Mutations in a minibinder designed against a ribonuclease P protein

The target is the ribonuclease P protein component from Spiroplasma.

Target sequence: MTNAKKLRIVKKNHEFQDIINKKRFVKNNLFVVYFFKKEDQFLRYGISVGKKLGNAVLRNKAKRQVRMIMRTHLEEISLIKADIIILVRNNFLRSDFKESSNLLVGLIKNIK

Starting binder sequence: MEDEFEDILSQVDLDDRDLVHIRAAYRLAEAGDDEDVALELAENYAVEMSPRQRRRLIRLLERAHAAN

The predicted pose of the binder on its target:
């Protein structure tokens, strides 16, 4: 498979802190999405999964599923000019994946 | 209340990512917005704190939210 572009990822703790310190977020039952709007830069995202969700295997599964949602919906969301941090709430792994995908994408599109 | 928050943090051994979210929880509570998010952040990222220090943190967040 030829991928011309990859979604950009926020990895560094100080970048997480900077985004969260803006105190702007949208939320639903499965996600809290912190955001910082940008003028010139397309979407960059980070994923955070709290330790109460489960052990490392379950937390890594949650992260992989969120990354899959982001890749699957690239065309809908990649033009949003923001840095975001996606907090995965505890019920995510018990929820239907298609429903979870729609909830996350809808939430991200509301950032505008 | 910020002095009490920093005292709590001085007595715990949390990794950097947990600290980011715990500090975010305090800032949300201090702003008086979305107490449920602030408490959920604390519940999710303070798992490795002792039960006593977690209760102390949660009570502090509730007081900070109520003061606003």
């Amino acid at each position: 498979m030829t991928n011309a572009k990859k979604l950009r990822i926020v990895k560094k703790n100080h970048e997480f802190q900077d985004i969260i310190n803006k105190k702007r977020f949208v939320k639903n039952n499965l996600f809290v999405v912190y955001f910082f709007k940008k003028e010139d830069q397309f979407l960059r995202y980070g994923i955070s999964v709290g330790k109460k969700l489960g052990n490392a295997v379950l937390r890594n599964k949650a992260k992989r599923q969120v990354r899959m949602i982001m890749r699957t919906h690239l065309e809908e969301i990649s033009l949003i000019k923001a840095d975001i941090i996606i907090l995965v709430r505890n019920n995510f792994l018990r929820s239907d994946f298609k429903e979870s995908s729609n909830l996350l994408v809808g939430l991200i599109k509301n950032i505008k | 209340m910020e002095d009490e928050f920093e005292d709590i943090l001085s007595q715990v051994d949390l990794d950097d990512r947990d600290l980011v979210h715990i500090r975010a929880a305090y800032r949300l509570a201090e702003a008086g917005d979305d107490e449920d998010v602030a408490l959920e952040l604390a519940e999710n990222y303070a798992v490795e704190m002792s039960p006593r220090q977690r209760r102390r943190l949660i009570r502090l967040l509730e007081r900070a939210h109520a003061a606003n």

All structures and effects described here are computed predictions, and none rests on a binding measurement.

The first candidate changes Asp16 to Glu in the binder's second helix, which seems not to matter for predicted binding. Neither version settles into a reliable position on the target, so there are no contacts to compare. The starting sequence remains the working design.

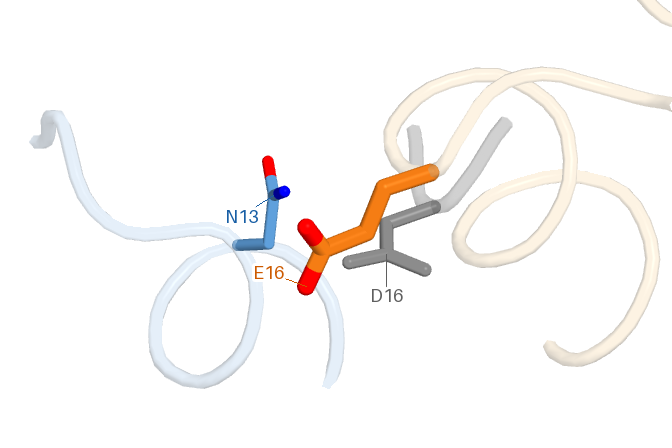
Asp16 to Glu near target Asn13, with the old side chain gray, the new one orange and target residues blue. Throughout, dashed lines are the polar contacts of just the one model drawn; the text follows the consensus of the predictions, so the two can differ.

The variant combining Val20 to Ile and His21 to Leu shows greatly improved predicted binding. The second helix now has a defined place: binder Ile20 rests against target Phe16, Gln17 and Ile20, and binder Leu21 against target Phe16, Ile20 and Leu87. This largely hydrophobic patch plausibly favors the added nonpolar surface, although the two contributions cannot be separated. Both mutations enter the working design.

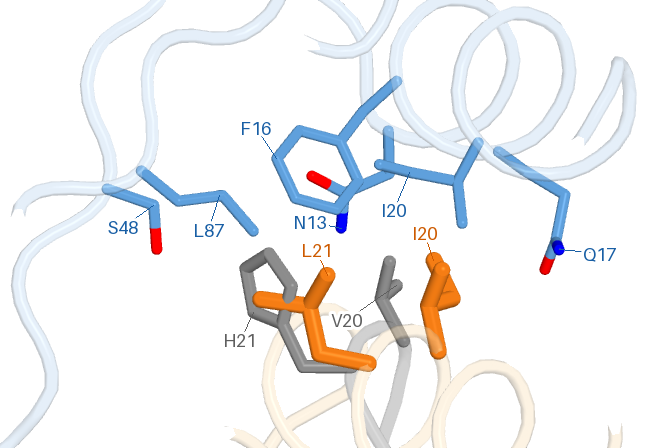
Val20 to Ile and His21 to Leu with target Asn13, Phe16, Gln17, Ile20, Ser48 and Leu87.

Should Asn44, in the third helix, be changed to Val, modelled recognition of the target deteriorates sharply. Asn hydrogen-bonds to target Asn90 and pairs its backbone with that of target Lys51. Val lies against target Gly50 and Leu53, moves the backbone pairing to Lys52 and loses the Asn90 bond. A side chain unable to hydrogen-bond, and ill suited to helices by its branching, appears a poor fit here. Asn44 stays.

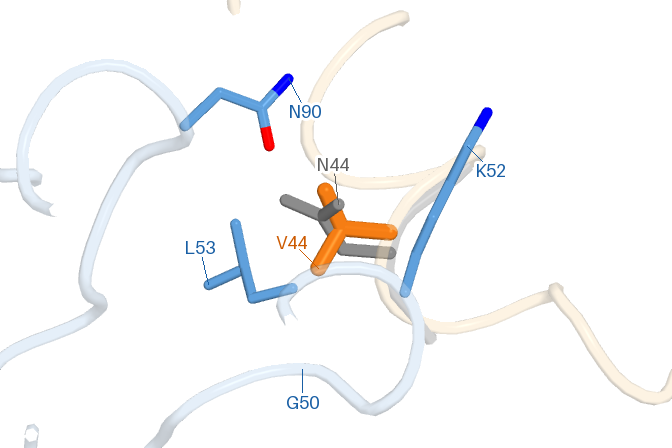
Asn44 to Val with target Gly50, Lys52, Leu53 and Asn90.

Asp36 to Tyr together with Tyr45 to Asn, both in the third helix, is expected to weaken binding. Asp36 forms salt bridges with target Lys27 and Arg89, whereas Tyr only grazes Arg89. Tyr45 hydrogen-bonds to target Ser48 and Gly50 and covers Val49 and Gly50, whereas the shorter Asn scarcely reaches Gly50 and Lys51. Either loss could be responsible, and neither mutation is kept.

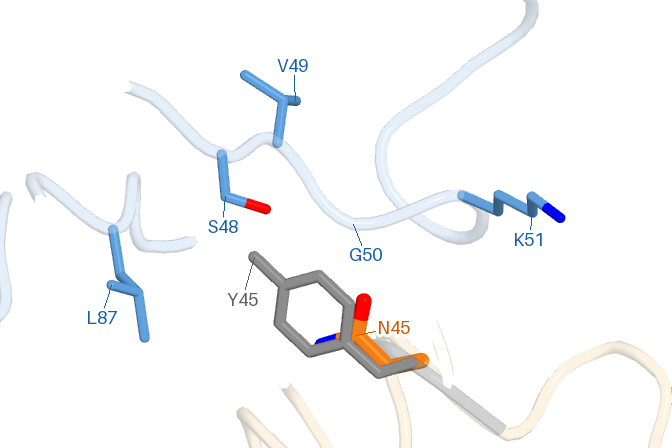
Tyr45 to Asn with target Ser48, Val49, Gly50, Lys51 and Leu87.

With Arg17 changed to Ile in the second helix, predicted binding goes down. Arg lies against target Phe16 while hydrogen-bonding to Asn13 and the backbone of Lys11. Ile preserves only the Phe16 contact, suggesting that the long reach and polar tip of Arg matter. The working design retains Arg17.

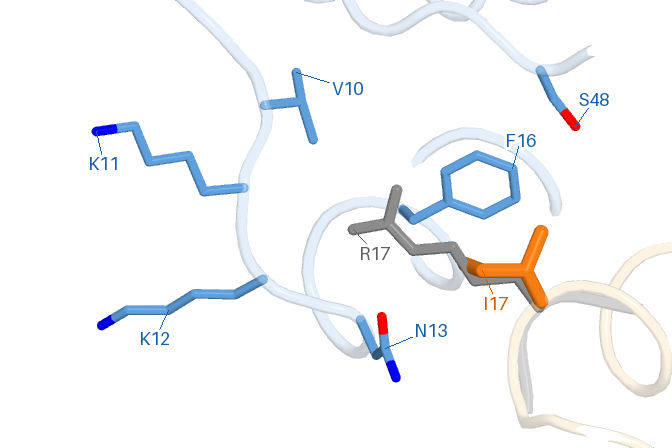
Arg17 to Ile with target Val10, Lys11, Lys12, Asn13, Phe16 and Ser48.

Changing Glu40 to Asp in the third helix seems to have little bearing on predicted binding. Asp keeps the salt bridge to target Arg89 but gives up the packing against it and the hydrogen bond to the target's Asn90 backbone. Binder Asp36 also loses its bridge to Arg89. The charge at position 40 may count for more than its reach, but without a gain Glu40 stays.

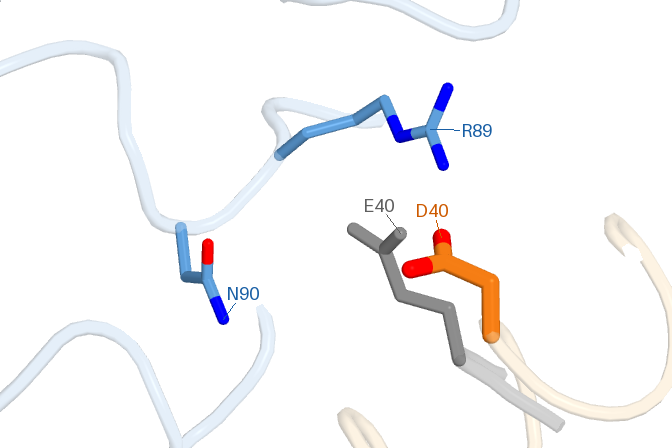
Glu40 to Asp with target Arg89 and Asn90.

The Asn44 to Trp variant shows reduced binding in the model. Trp retains the bonds to target Lys51 and Asn90, adds a backbone bond to Lys52 and spreads over Gly50, Lys52, Leu53, Arg89 and Asn90. However, binder Glu48 loses its salt bridge to target Lys51. The ring may be too bulky for this site despite its broader contact, and the candidate is set aside.

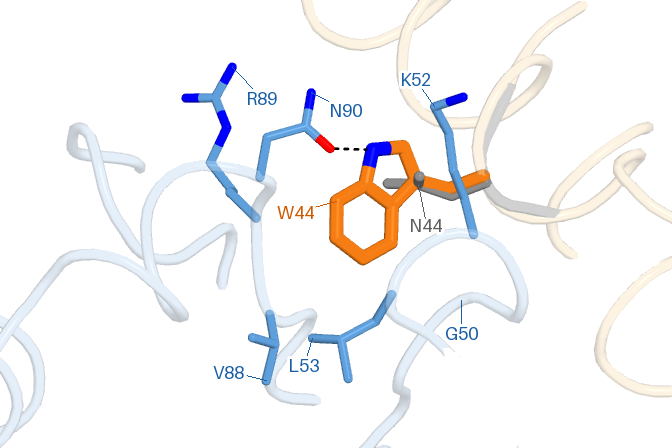
Asn44 to Trp with target Gly50, Lys52, Leu53, Val88, Arg89 and Asn90.

If Leu21 becomes Phe, recognition of the target is predicted to deteriorate. Phe touches target Phe16, Ile20 and Leu87, as Leu does, and also Ser48. Yet binder Ile20 loses contact with target Phe16, and binder Val37 with target Phe25. The larger ring probably disturbs the seating of the helices, and Leu21 is retained.

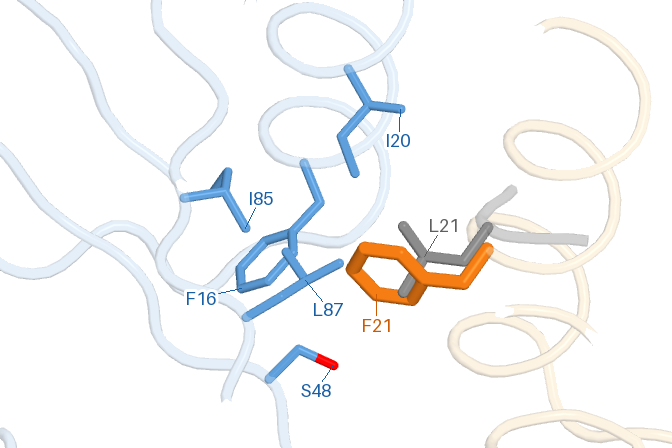
Leu21 to Phe with target Phe16, Ile20, Ser48, Ile85 and Leu87.

Ala24 to Ser, in the second helix, combined with Asn44 to Asp is expected to weaken binding. Ala only brushes target Ile20 and Tyr34, while Ser hydrogen-bonds to Tyr34. Asp keeps the bonds that Asn makes to target Lys51 and Asn90, though binder Glu40 stops packing against target Arg89. These contacts offer no clear explanation, and both mutations are dropped.

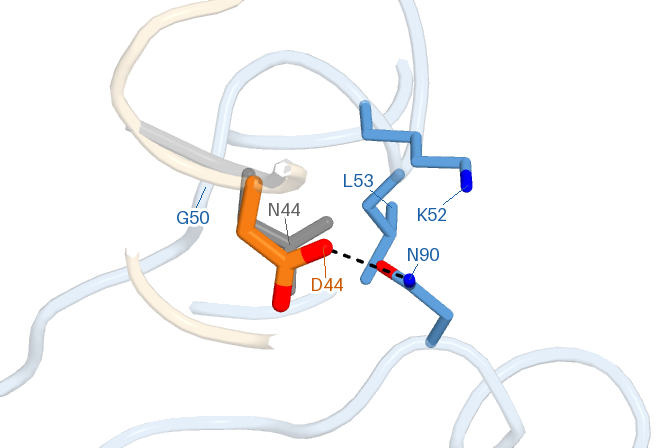
Asn44 to Asp with target Gly50, Lys52, Leu53 and Asn90.

When Asp16 is changed to Ala, predicted binding stays put. Both residues make only glancing contact with target Asn13, so the carboxylate appears to contribute little. The working design is unchanged.

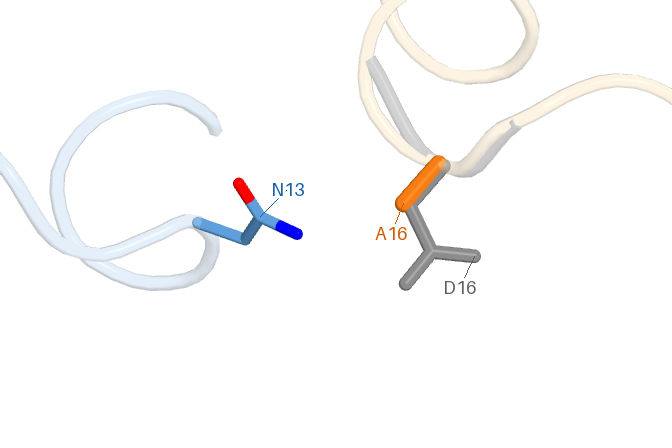
Asp16 to Ala near target Asn13.

Changing Arg27 to Ser in the second helix seems to help predicted binding. Arg hydrogen-bonds to target Asn21 but holds a positive charge close to target Lys23. Ser instead rests against Lys23 and hydrogen-bonds to target Tyr34. Nearby, binder Ala24 settles against target Ile20, and binder Leu21 exchanges target Phe16 and Ile20 for Ser48. Relief of charge repulsion is a likely cause of the gain, and Ser27 joins the working design.

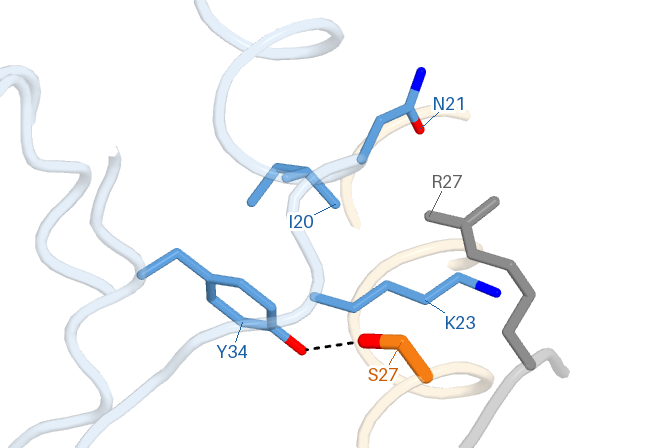
Arg27 to Ser with target Ile20, Asn21, Lys23 and Tyr34.

The variant carrying Asp16 to Arg and Ala31 to Pro shows greatly reduced predicted binding. Arg16 makes fuller contact with target Asn13 than Asp does, but Pro31 loses the packing of Ala against target Phe25. Proline may distort the second helix, and an added positive charge may be unwelcome on this basic target. The effects cannot be told apart, and neither mutation is adopted.

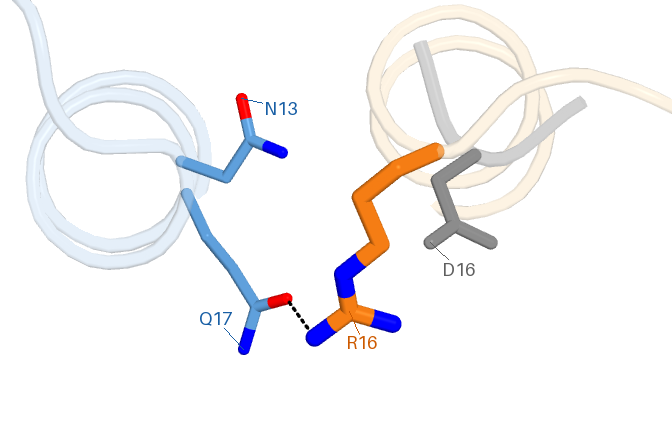
Asp16 to Arg with target Asn13 and Gln17.

Should Leu41 in the third helix become Met, modelled recognition deteriorates. Both side chains lie against target Leu87, but with Met, binder Asp33 loses its packing and salt bridge with target Lys27. The more flexible Met may hold the binder less firmly in place, although the link is indirect. Leu41 stays.

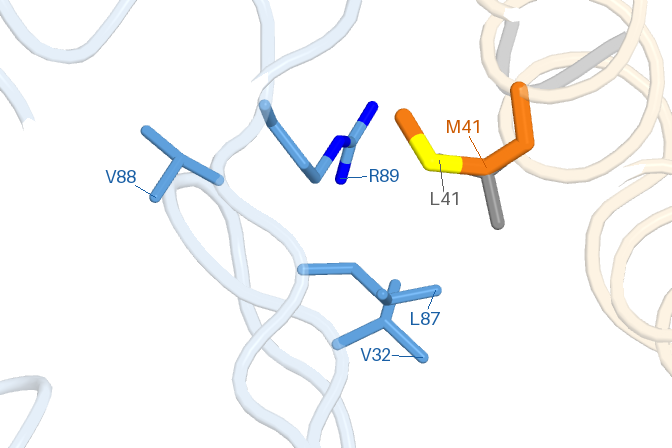
Leu41 to Met with target Val32, Leu87, Val88 and Arg89.

Arg54 to Val, in the fourth helix, is expected to weaken binding greatly. Neither residue has lasting contact with the target. Elsewhere, binder Asp15 loses a salt bridge to target Lys51, and binder Asn44 loses its backbone pairing with target Lys52 and its contact with Leu53. Arg54 may support the binder's own fold, and it is retained.

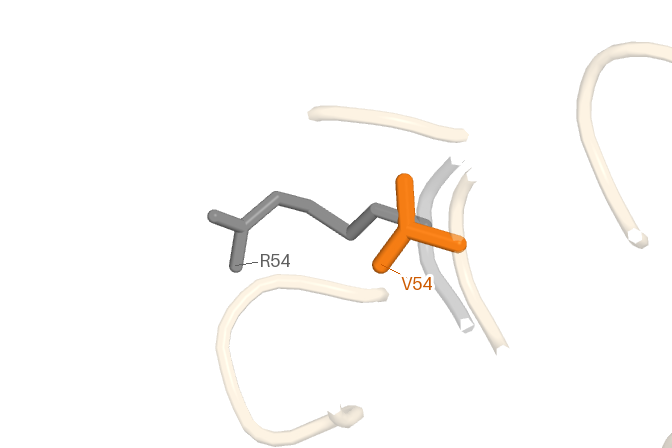
Arg54 to Val, with no target residue close enough to be drawn.

With Ser27 changed to Asn, predicted binding goes up. Asn keeps the contact with target Lys23 and the hydrogen bond to Tyr34, and adds a bond to the backbone of target Ile20. Binder Leu21 shifts from target Ser48 and Leu87 back to target Ile20. The amide seems to reach an additional partner without restoring the repulsion seen with Arg. Asn27 is carried into the working design.

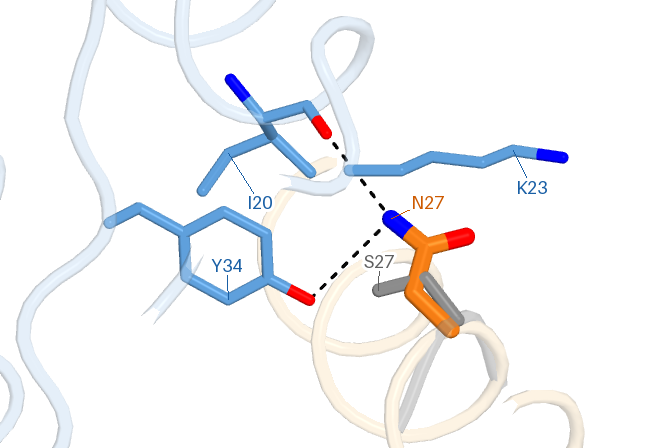
Ser27 to Asn with target Ile20, Lys23 and Tyr34.

Pairing Asp16 to Ser with Asn44 to Asp seems to hurt predicted binding. Ser16, like Asp16, only grazes target Asn13. Asp44 still hydrogen-bonds to target Asn90 and the Lys52 backbone, but loses the backbone-to-backbone pairing of Asn with Lys51 and Lys52. Binder Asp18 also loses its salt bridge to target Lys51. Position 44 is the likelier cause, since position 16 tolerates Ala, but Asp44 is never tested alone. Neither mutation is kept.

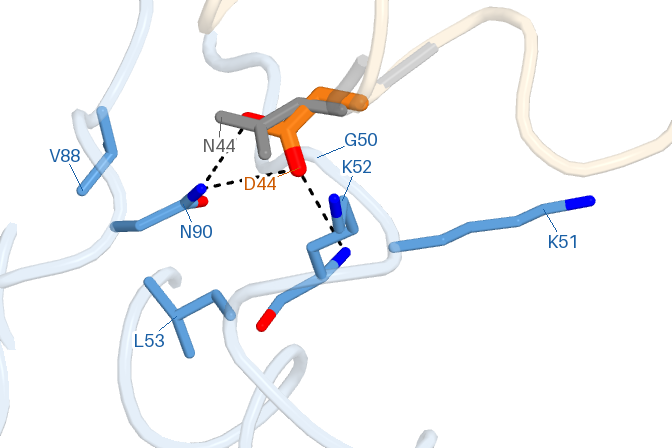
Asn44 to Asp with target Gly50, Lys51, Lys52, Leu53, Val88 and Asn90.

The best design overall carries Val20 to Ile, His21 to Leu and Arg27 to Asn. It has a confidently modelled interface and far better predicted binding than the starting sequence.

Final binder sequence: MEDEFEDILSQVDLDDRDLILIRAAYNLAEAGDDEDVALELAENYAVEMSPRQRRRLIRLLERAHAAN

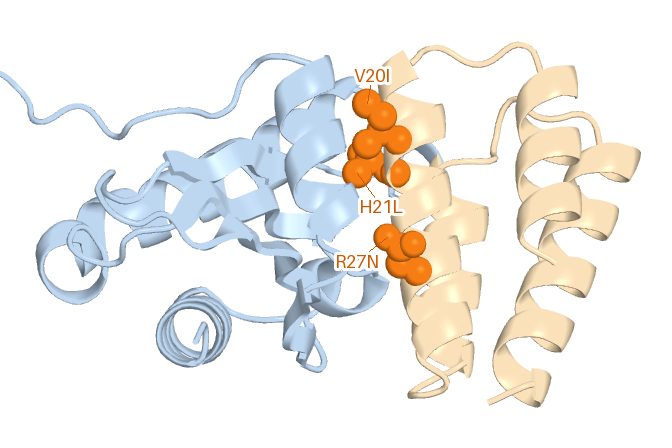
The final complex, with the target pale blue, the binder pale orange and side chains that differ from the start as orange spheres.

The predictions favor an interface carried by the binder's second and third helices. Its hydrophobic part calls for aliphatic side chains: Ile20 and Leu21 on the target patch around Phe16 and Ile20, and Leu41 against target Leu87. Binder Leu28, which is never varied, covers target Phe25, Val32 and Tyr34. Polar positions surround these contacts, with binder Arg17 reaching target Lys11 and Asn13, a neutral hydrogen-bonding residue at position 27 (preferably Asn) beside target Lys23 and Tyr34, and binder Asn44 meeting target Lys51, Lys52 and Asn90. Binder Tyr45 lies along target Ser48 to Gly50.

The target's positive charges are met by acidic binder residues: Asp18 and Glu48 at Lys51, Glu30 at Lys23, Asp33 at Lys27, and Glu40, or equally Asp, at Arg89. Binder position 16 appears tolerant of Ala. The predictions disfavor a positive charge at position 27, Phe at 21, Met at 41, Ile at 17, Val or Trp at 44, and Val at 54, even though that position lies away from the target. Pro31 and Asp44 also warrant caution, although each appears only alongside another mutation.